# Nanobody variants against a streptococcal DUF1492 domain-containing protein

The starting design is a nanobody (VHH) for which the calculation finds no reliable placement on its target, a DUF1492 domain-containing protein from Streptococcus. All structures and effects on binding described here are computed, not measured.

Target sequence: MSRNQTKAELMLKRLKGLKLSIRELEKEMNCSNILITSPQFSDMKVSGGIRQSQEDKNIAIISQNEWYLDKISELQKEKTKLLDNIYKLDDIGQINVLIAAYLTYDTFEEAWDGLNISSSTFYSIKRKAIIKLNEVISK

Starting nanobody: EVQLVESGGGLVQPGGSLTLSCAASGFTFSEHIMAWYRQAPGKKRELVAFIRAGDHTAYMDSVKGRFTISRDNAKNSVYLQMNSLRAEDTAVYYCAAGLRLLNLNSWGQGTLVTVSS

The two are predicted to dock like this:
Amino acid sequence: MSRNQTKAELMLKRLKGLKLSIRELEKEMNCSNILITSPQFSDMKVSGGIRQSQEDKNIAIISQNEWYLDKISELQKEKTKLLDNIYKLDDIGQINVLIAAYLTYDTFEEAWDGLNISSSTFYSIKRKAIIKLNEVISK
Amino acid sequence: EVQLVESGGGLVQPGGSLTLSCAASGFTFSEHIMAWYRQAPGKKRELVAFIRAGDHTAYMDSVKGRFTISRDNAKNSVYLQMNSLRAEDTAVYYCAAGLRLLNLNSWGQGTLVTVSS
Repeated sequence: MSRNQTKAELMLKRLKGLKLSIRELEKEMNCSNILITSPQFSDMKVSGGIRQSQEDKNIAIISQNEWYLDKISELQKEKTKLLDNIYKLDDIGQINVLIAAYLTYDTFEEAWDGLNISSSTFYSIKRKAIIKLNEVISK
Repeated sequence: EVQLVESGGGLVQPGGSLTLSCAASGFTFSEHIMAWYRQAPGKKRELVAFIRAGDHTAYMDSVKGRFTISRDNAKNSVYLQMNSLRAEDTAVYYCAAGLRLLNLNSWGQGTLVTVSS
């Protein structure tokens, strides 16, 4: 059932996964901040006596953001490590194809359109780039 | 203050050679990635070559075998030796520096290279 993927292919899938995870954490952080600051949460002076001030609401936002930012920072460090391997290649065209394919764009079609090359040229360069990348990271 | 100053541009005939130099100051040169970009009229700026702190180099395909990037950490300088120049190499060449290639924070003013008969 499973086929053998090269280390380079697994690394590139991980790189794309890190990009998407960071994007989702950023969205979650923004949505959480909206809920904390919404009008229904701003009326904190009522419940059972003295509600906490706007300062307590701000502290909750800061604490939540710190958790998300710490997690995002961890993922960014791993993403940077994986990106360093791509920049060990000695062909800028191969580097550009891998960056476009796995970081800049969400689909391969968007990537070759953004690079202004044909799909045939894109896949030819990408195949060569993955072979060279696998040589670099297998040492 | 970080400064990058390019020199060595000029007018040259096809097949000729030029050496571009970039003198750097205001940062720890030996730890930085140094790069040459170029921008031809009406085109987007493109990465031509880079050299990492550990002297690993990379080139765009159209300049491989013709251009050589090098650095001299003692002189805080990076060089681009350009041989077998072609008309399509005509551009303003920029020196750039940074700790990461995706975020080069420092840029020179550029030096014009014209390859013409």

Residues are numbered sequentially along each chain, without an antibody numbering scheme. Each variant is made from the best design so far and compared with it.

## CDR3 and CDR2 around target Y87

L101M, in CDR3, greatly improves predicted binding. The nanobody now takes up a well-defined position, with M101 lying against Y87 on a target helix. The flexible, unbranched methionine may fit the aromatic ring better than leucine does, although the uncertain starting complex prevents a direct comparison of contacts. L101M is carried forward.

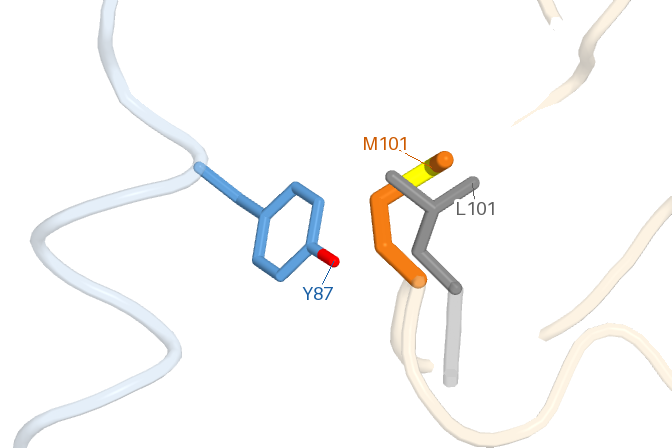
L101M beside target Y87, with the old side chain in gray, the new one in orange and the target in blue. Only one of the repeated predictions is pictured each time, with dashes for its possible hydrogen bonds; a bond that most other predictions lack is treated as absent in the text.

R52S, in CDR2, is strongly disfavored by the calculation. R52 donates a hydrogen bond to the backbone of target Y87 and rests against target K88, whereas the serine variant cannot be placed reliably. Serine is probably too short to reach this part of the helix, and arginine is retained.

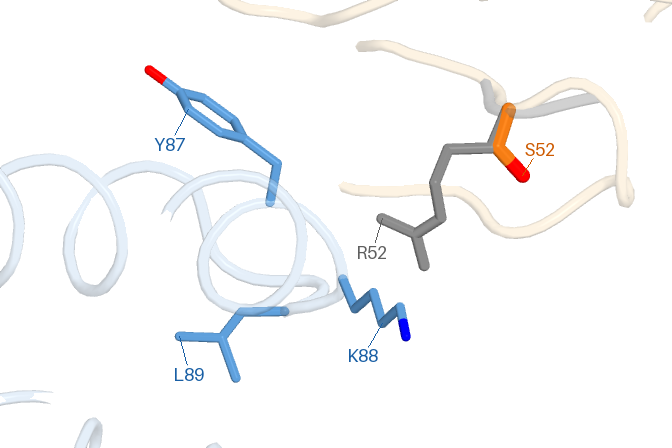
R52S laid onto the earlier design's pose, with target Y87, K88 and L89.

With F50V, also in CDR2, predicted binding is sharply reduced. The F50 ring sits on a hydrophobic patch formed by target Y87, I92 and I95, and with valine the complex is no longer well defined. Valine is nonpolar too, but it presumably covers too little of this surface.

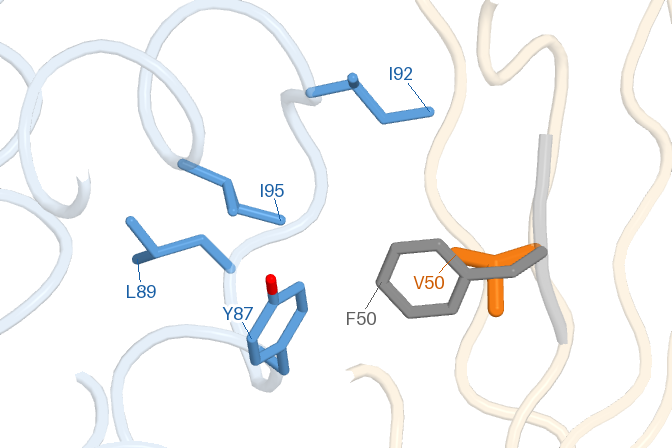
F50V laid onto the earlier design's pose, with target Y87, L89, I92 and I95.

## CDR3 along the target helix

R100L is predicted to impair binding. R100 lies against target T80 and forms a salt bridge with target D84, while leucine only grazes T80. Binder R52 takes up a salt bridge with D84 in this variant, yet the net effect remains unfavorable. A branched nonpolar side chain may be a poor match for this polar stretch of helix, and R100 stays.

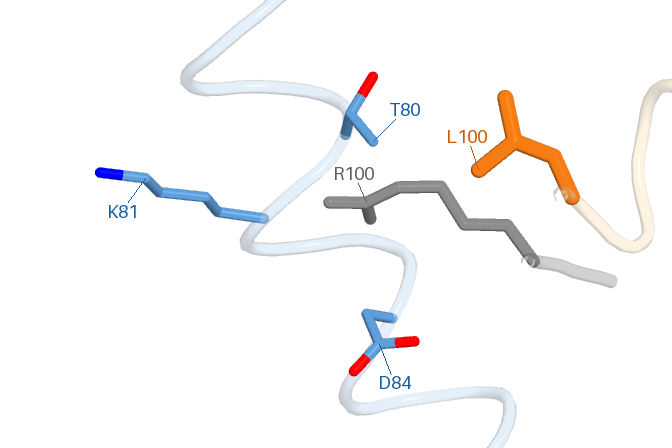
R100L with target T80, K81 and D84.

N103D leaves predicted binding essentially unchanged. Neither asparagine nor aspartate makes a persistent contact with the target, which is consistent with the added charge having little effect. Elsewhere, binder H56 comes to rest against target K88 without evident benefit. The mutation is not kept.

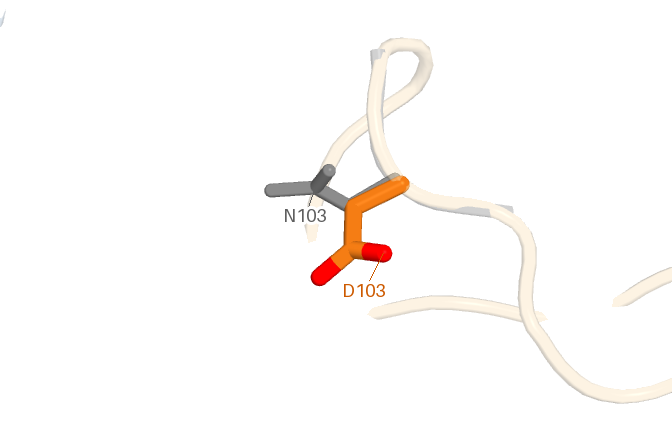
N103D, with no target residue close enough to be drawn.

The calculation disfavors M101T. Threonine keeps the contact that methionine makes with target Y87 and also touches target L83, and binder R100 gains packing against target D84. However, binder L102 loses its contact with L83, and framework residue K64 no longer lies against target D91. The short, β-branched side chain may shift the way the nanobody sits, so that local gains are paid for elsewhere. M101 is retained.

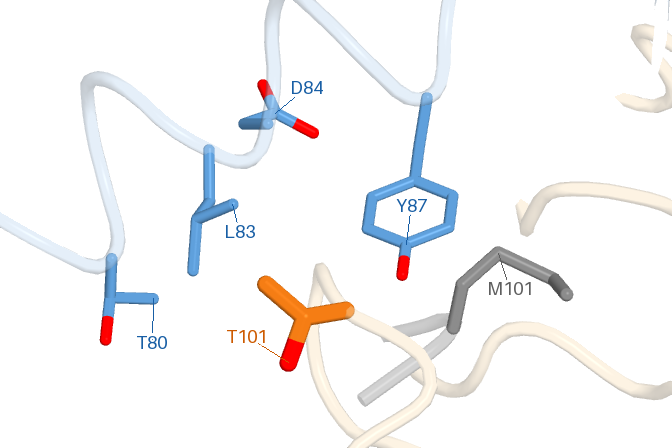
M101T with target T80, L83, D84 and Y87.

## CDR2 at the target loop and its flanking helices

A58Y is predicted to impair binding severely. A58 fits against D90, in the target loop that runs from L89 to D91, and the tyrosine variant has no dependable binding position. The likely cause is crowding, since a site that suits a methyl group may have no room for a phenol ring.

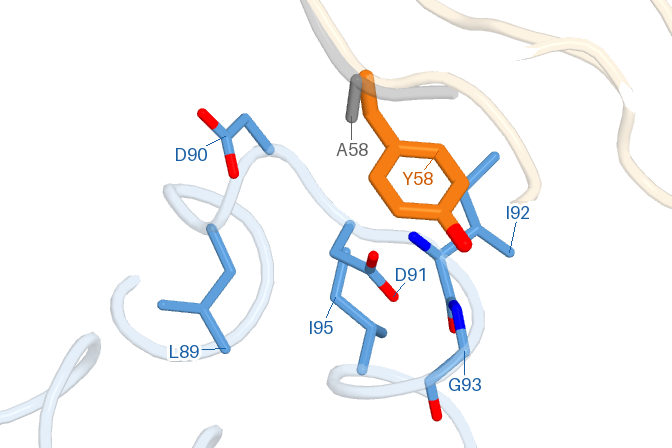
A58Y laid onto the earlier design's pose, with target L89 to G93 and I95.

F50I greatly reduces predicted binding. The packing of phenylalanine against target Y87, I92 and I95 gives way to an uncertain complex. Isoleucine is larger than valine but is likewise β-branched, and it probably cannot stand in for the broad, flat face of the ring.

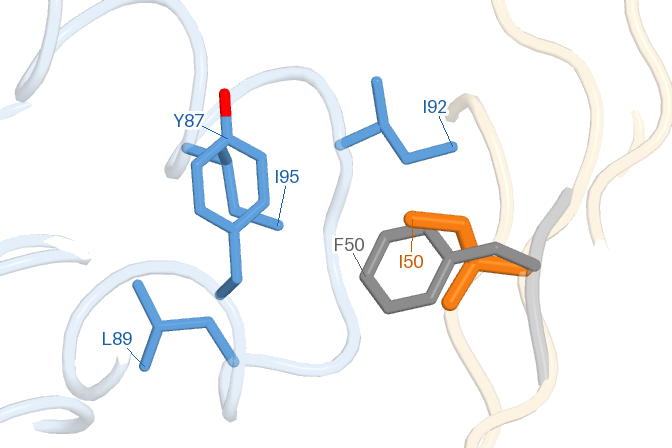
F50I laid onto the earlier design's pose, with target Y87, L89, I92 and I95.

F50L is also heavily disfavored by the calculation. Without the ring on target Y87, I92 and I95, the nanobody again has no clear placement. Leucine is not β-branched, so that feature alone cannot explain the results at this position. Together they suggest that the patch needs the size and shape of phenylalanine as well as its hydrophobicity.

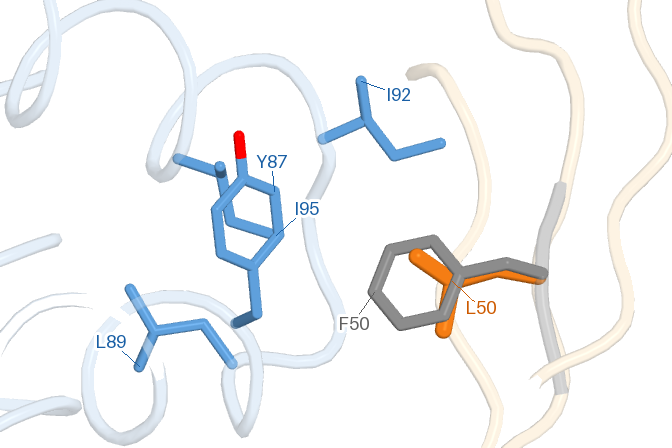
F50L laid onto the earlier design's pose, with target Y87, L89, I92 and I95.

For Y59F, predicted binding is about the same. Binder residue 59 forms main-chain hydrogen bonds with the backbone of target D90 and I92, and phenylalanine preserves them. These bonds do not involve the side chain, which plausibly explains why the hydroxyl is dispensable. Binder H56 gains packing against target K88, again without a net advantage, and Y59 stays.

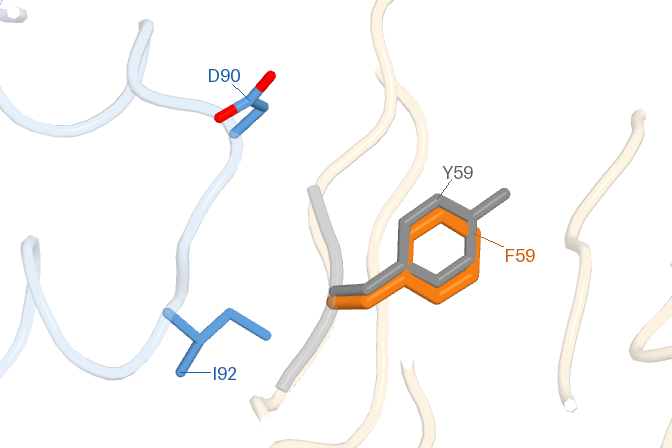
Y59F with target D90 and I92.

H56W causes a large drop in predicted binding. H56 forms a hydrogen bond with the backbone of target K88, where the helix meets the loop, and the tryptophan variant cannot be positioned with confidence. The indole has a hydrogen-bond donor of its own, but it may be too bulky to present that donor in the same place.

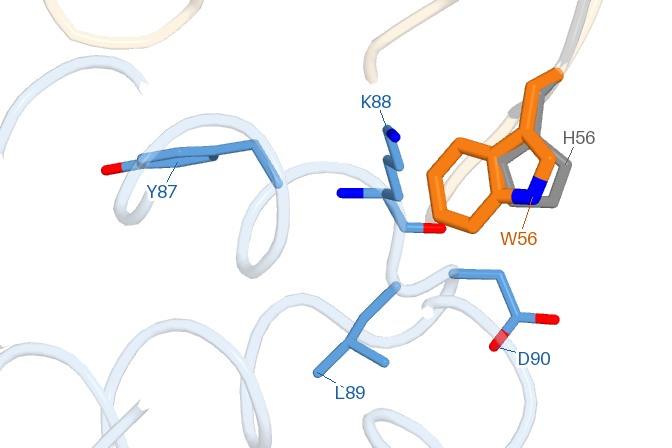
H56W laid onto the earlier design's pose, with target Y87, K88, L89 and D90.

H56Y is likewise predicted to impair binding greatly. Replacing the histidine that bonds to the backbone of target K88 once more leaves the complex poorly defined. Aromatic character is evidently not enough, and the site seems to call for the compact size and hydrogen-bond geometry of imidazole. H56 is retained.

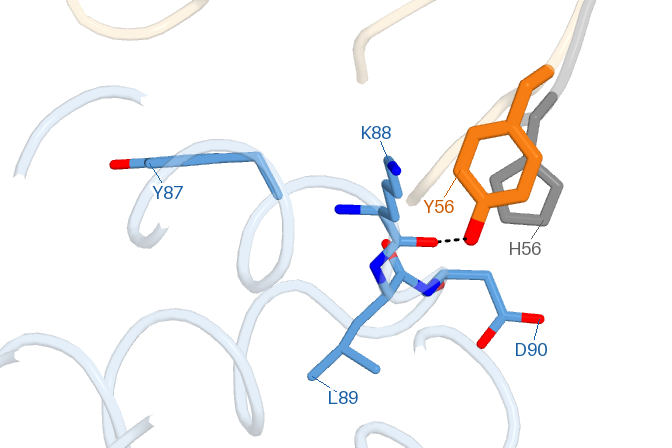
H56Y with target Y87, K88, L89 and D90.

G54D improves predicted binding. Neither glycine nor aspartate is in steady contact with the target, so the contacts do not explain the gain. Aspartate might restrict the flexibility of the CDR2 turn or alter the local electrostatics, but both ideas are conjecture. The best design so far now carries L101M+G54D.

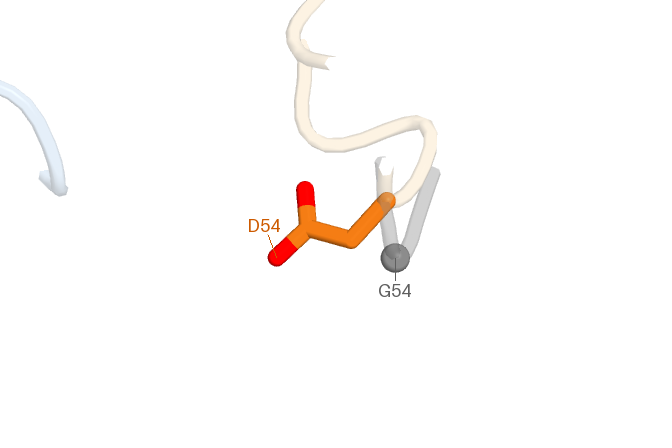
G54D, with no target residue close enough to be drawn.

## CDR3 and CDR2 across the helical surface

With R100H, predicted binding is effectively unchanged. Arginine packs against target T80 and pairs with target D84, whereas histidine only brushes them. The salt bridge from position 100 therefore appears dispensable in this background, perhaps because surface ion pairs compete with water and often yield little net energy. The mutation is not carried forward.

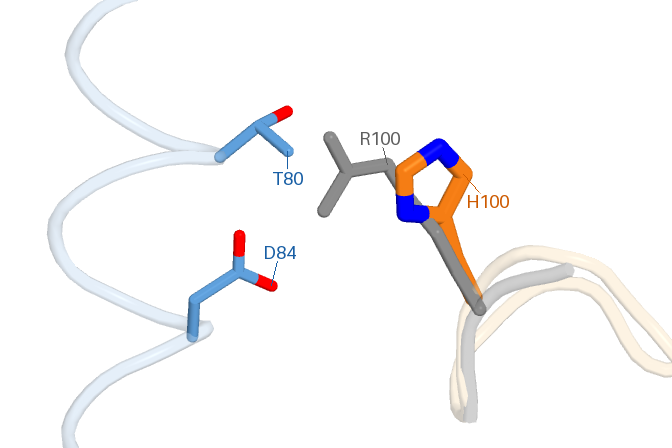
R100H with target T80 and D84.

The calculation strongly disfavors F50Y. Tyrosine keeps the contacts of phenylalanine with target Y87, I92 and I95 and adds a hydrogen bond to the Y87 backbone, so the contacts alone do not account for the loss. Burying the hydroxyl may cost more in desolvation or strain than the new bond returns. F50 stays, preferred over every replacement tested.

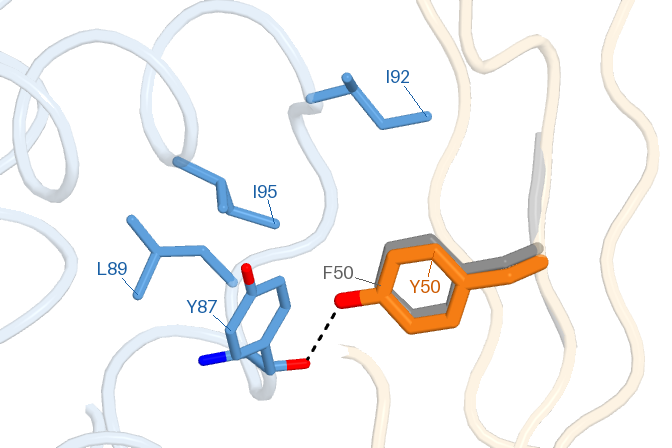
F50Y with target Y87, L89, I92 and I95.

R52W sharply reduces predicted binding. In the best design so far, R52 makes only glancing contact with target D84 and Y87, yet the tryptophan variant has no reliable placement. Because a small polar residue and a large aromatic one both fare badly here, the long, flexible, positively charged side chain probably matters more than these light contacts suggest.

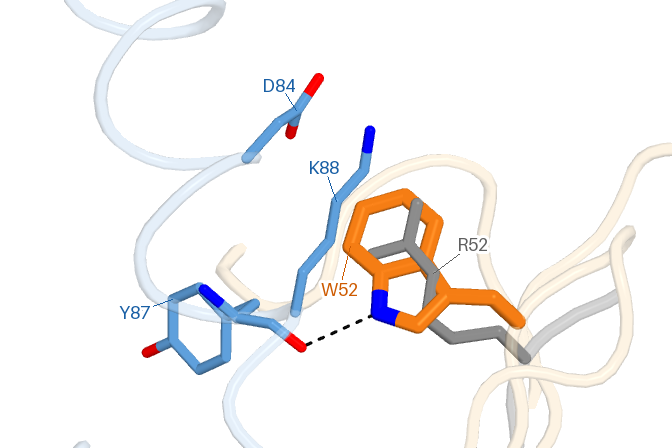
R52W laid onto the earlier design's pose, with target D84, Y87 and K88.

R100M has no appreciable effect on predicted binding. Methionine gives up the salt bridge with target D84 and only just reaches target T80, while binder R52 pairs with D84 instead. The same exchange of partners accompanies the disfavored R100L, so it cannot by itself explain the tolerance. Side-chain shape may make the difference, as may G54D, which the leucine variant lacks. R100 is retained.

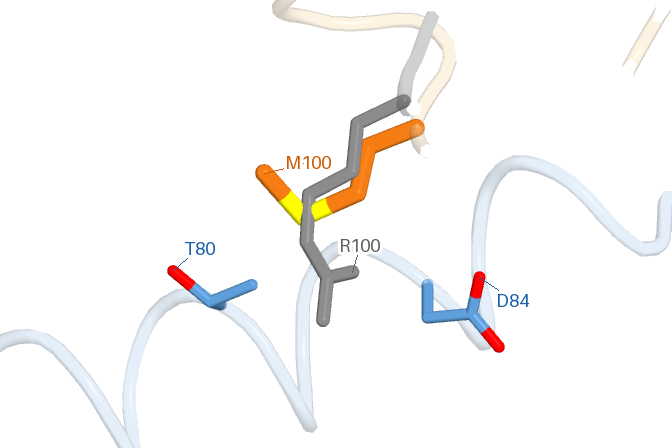
R100M with target T80 and D84.

L102D, in CDR3, is favored by the calculation. Leucine lies against target L83 and Y87, whereas aspartate keeps only the L83 contact, and binder R52 gains a salt bridge with target D84. A carboxylate is not a natural partner for a leucine side chain, so the benefit is probably indirect, perhaps a small adjustment of the loops that lets R52 engage D84. L102D is carried forward.

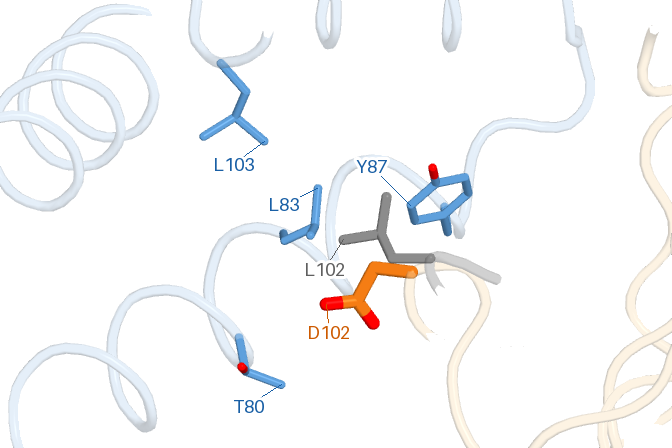
L102D with target residues T80, L83, Y87 and L103.

## The interface as a whole

The best design overall is G54D+L101M+L102D. Its predicted binding is greatly improved over that of the starting design, and its interface is modelled with confidence.

Final nanobody: EVQLVESGGGLVQPGGSLTLSCAASGFTFSEHIMAWYRQAPGKKRELVAFIRADDHTAYMDSVKGRFTISRDNAKNSVYLQMNSLRAEDTAVYYCAAGLRMDNLNSWGQGTLVTVSS

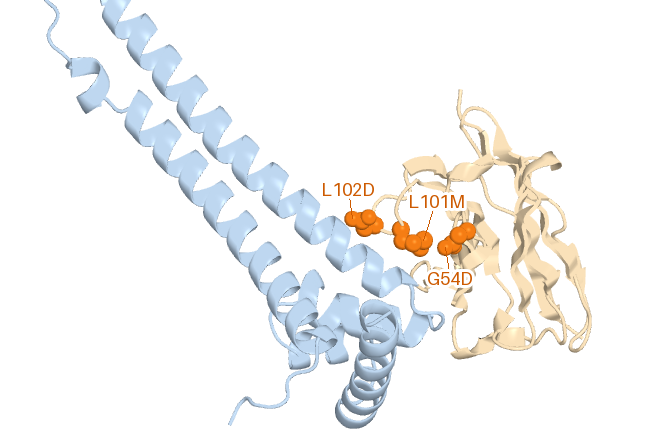
The whole final complex, with the target in pale blue, the nanobody in pale orange and the side chains that differ from the start as orange spheres.

The predictions favor a binder that covers the hydrophobic patch of target Y87, I92 and I95 with closely fitting nonpolar side chains. Binder F50 spans the patch, M101 adds packing against Y87, and framework L47 meets I92. Phenylalanine is preferred at position 50, and methionine is preferred over leucine or threonine at position 101.

Around this patch, the favored contacts are largely polar. Binder R52 forms a salt bridge with target D84, and H56 hydrogen-bonds to the backbone of target K88 and L89. The small A58 sits against target D90, next to the main-chain bonds that Y59 makes with D90 and I92. Framework K64 pairs with target D91, although binder D61 places a like charge near the same residue, a possible repulsion that no variant tests.

Other binder positions allow more latitude. Aspartate is favored at 54 and 102, probably for indirect reasons, while phenylalanine at 59 and aspartate at 103 are neutral. Position 100, beside target T80, accepts arginine, histidine or methionine, but leucine is disfavored in the background tested. Above all, the predictions argue against an aliphatic side chain or an added hydroxyl at 50, against giving up arginine at 52, and against bulky rings in place of H56 or A58.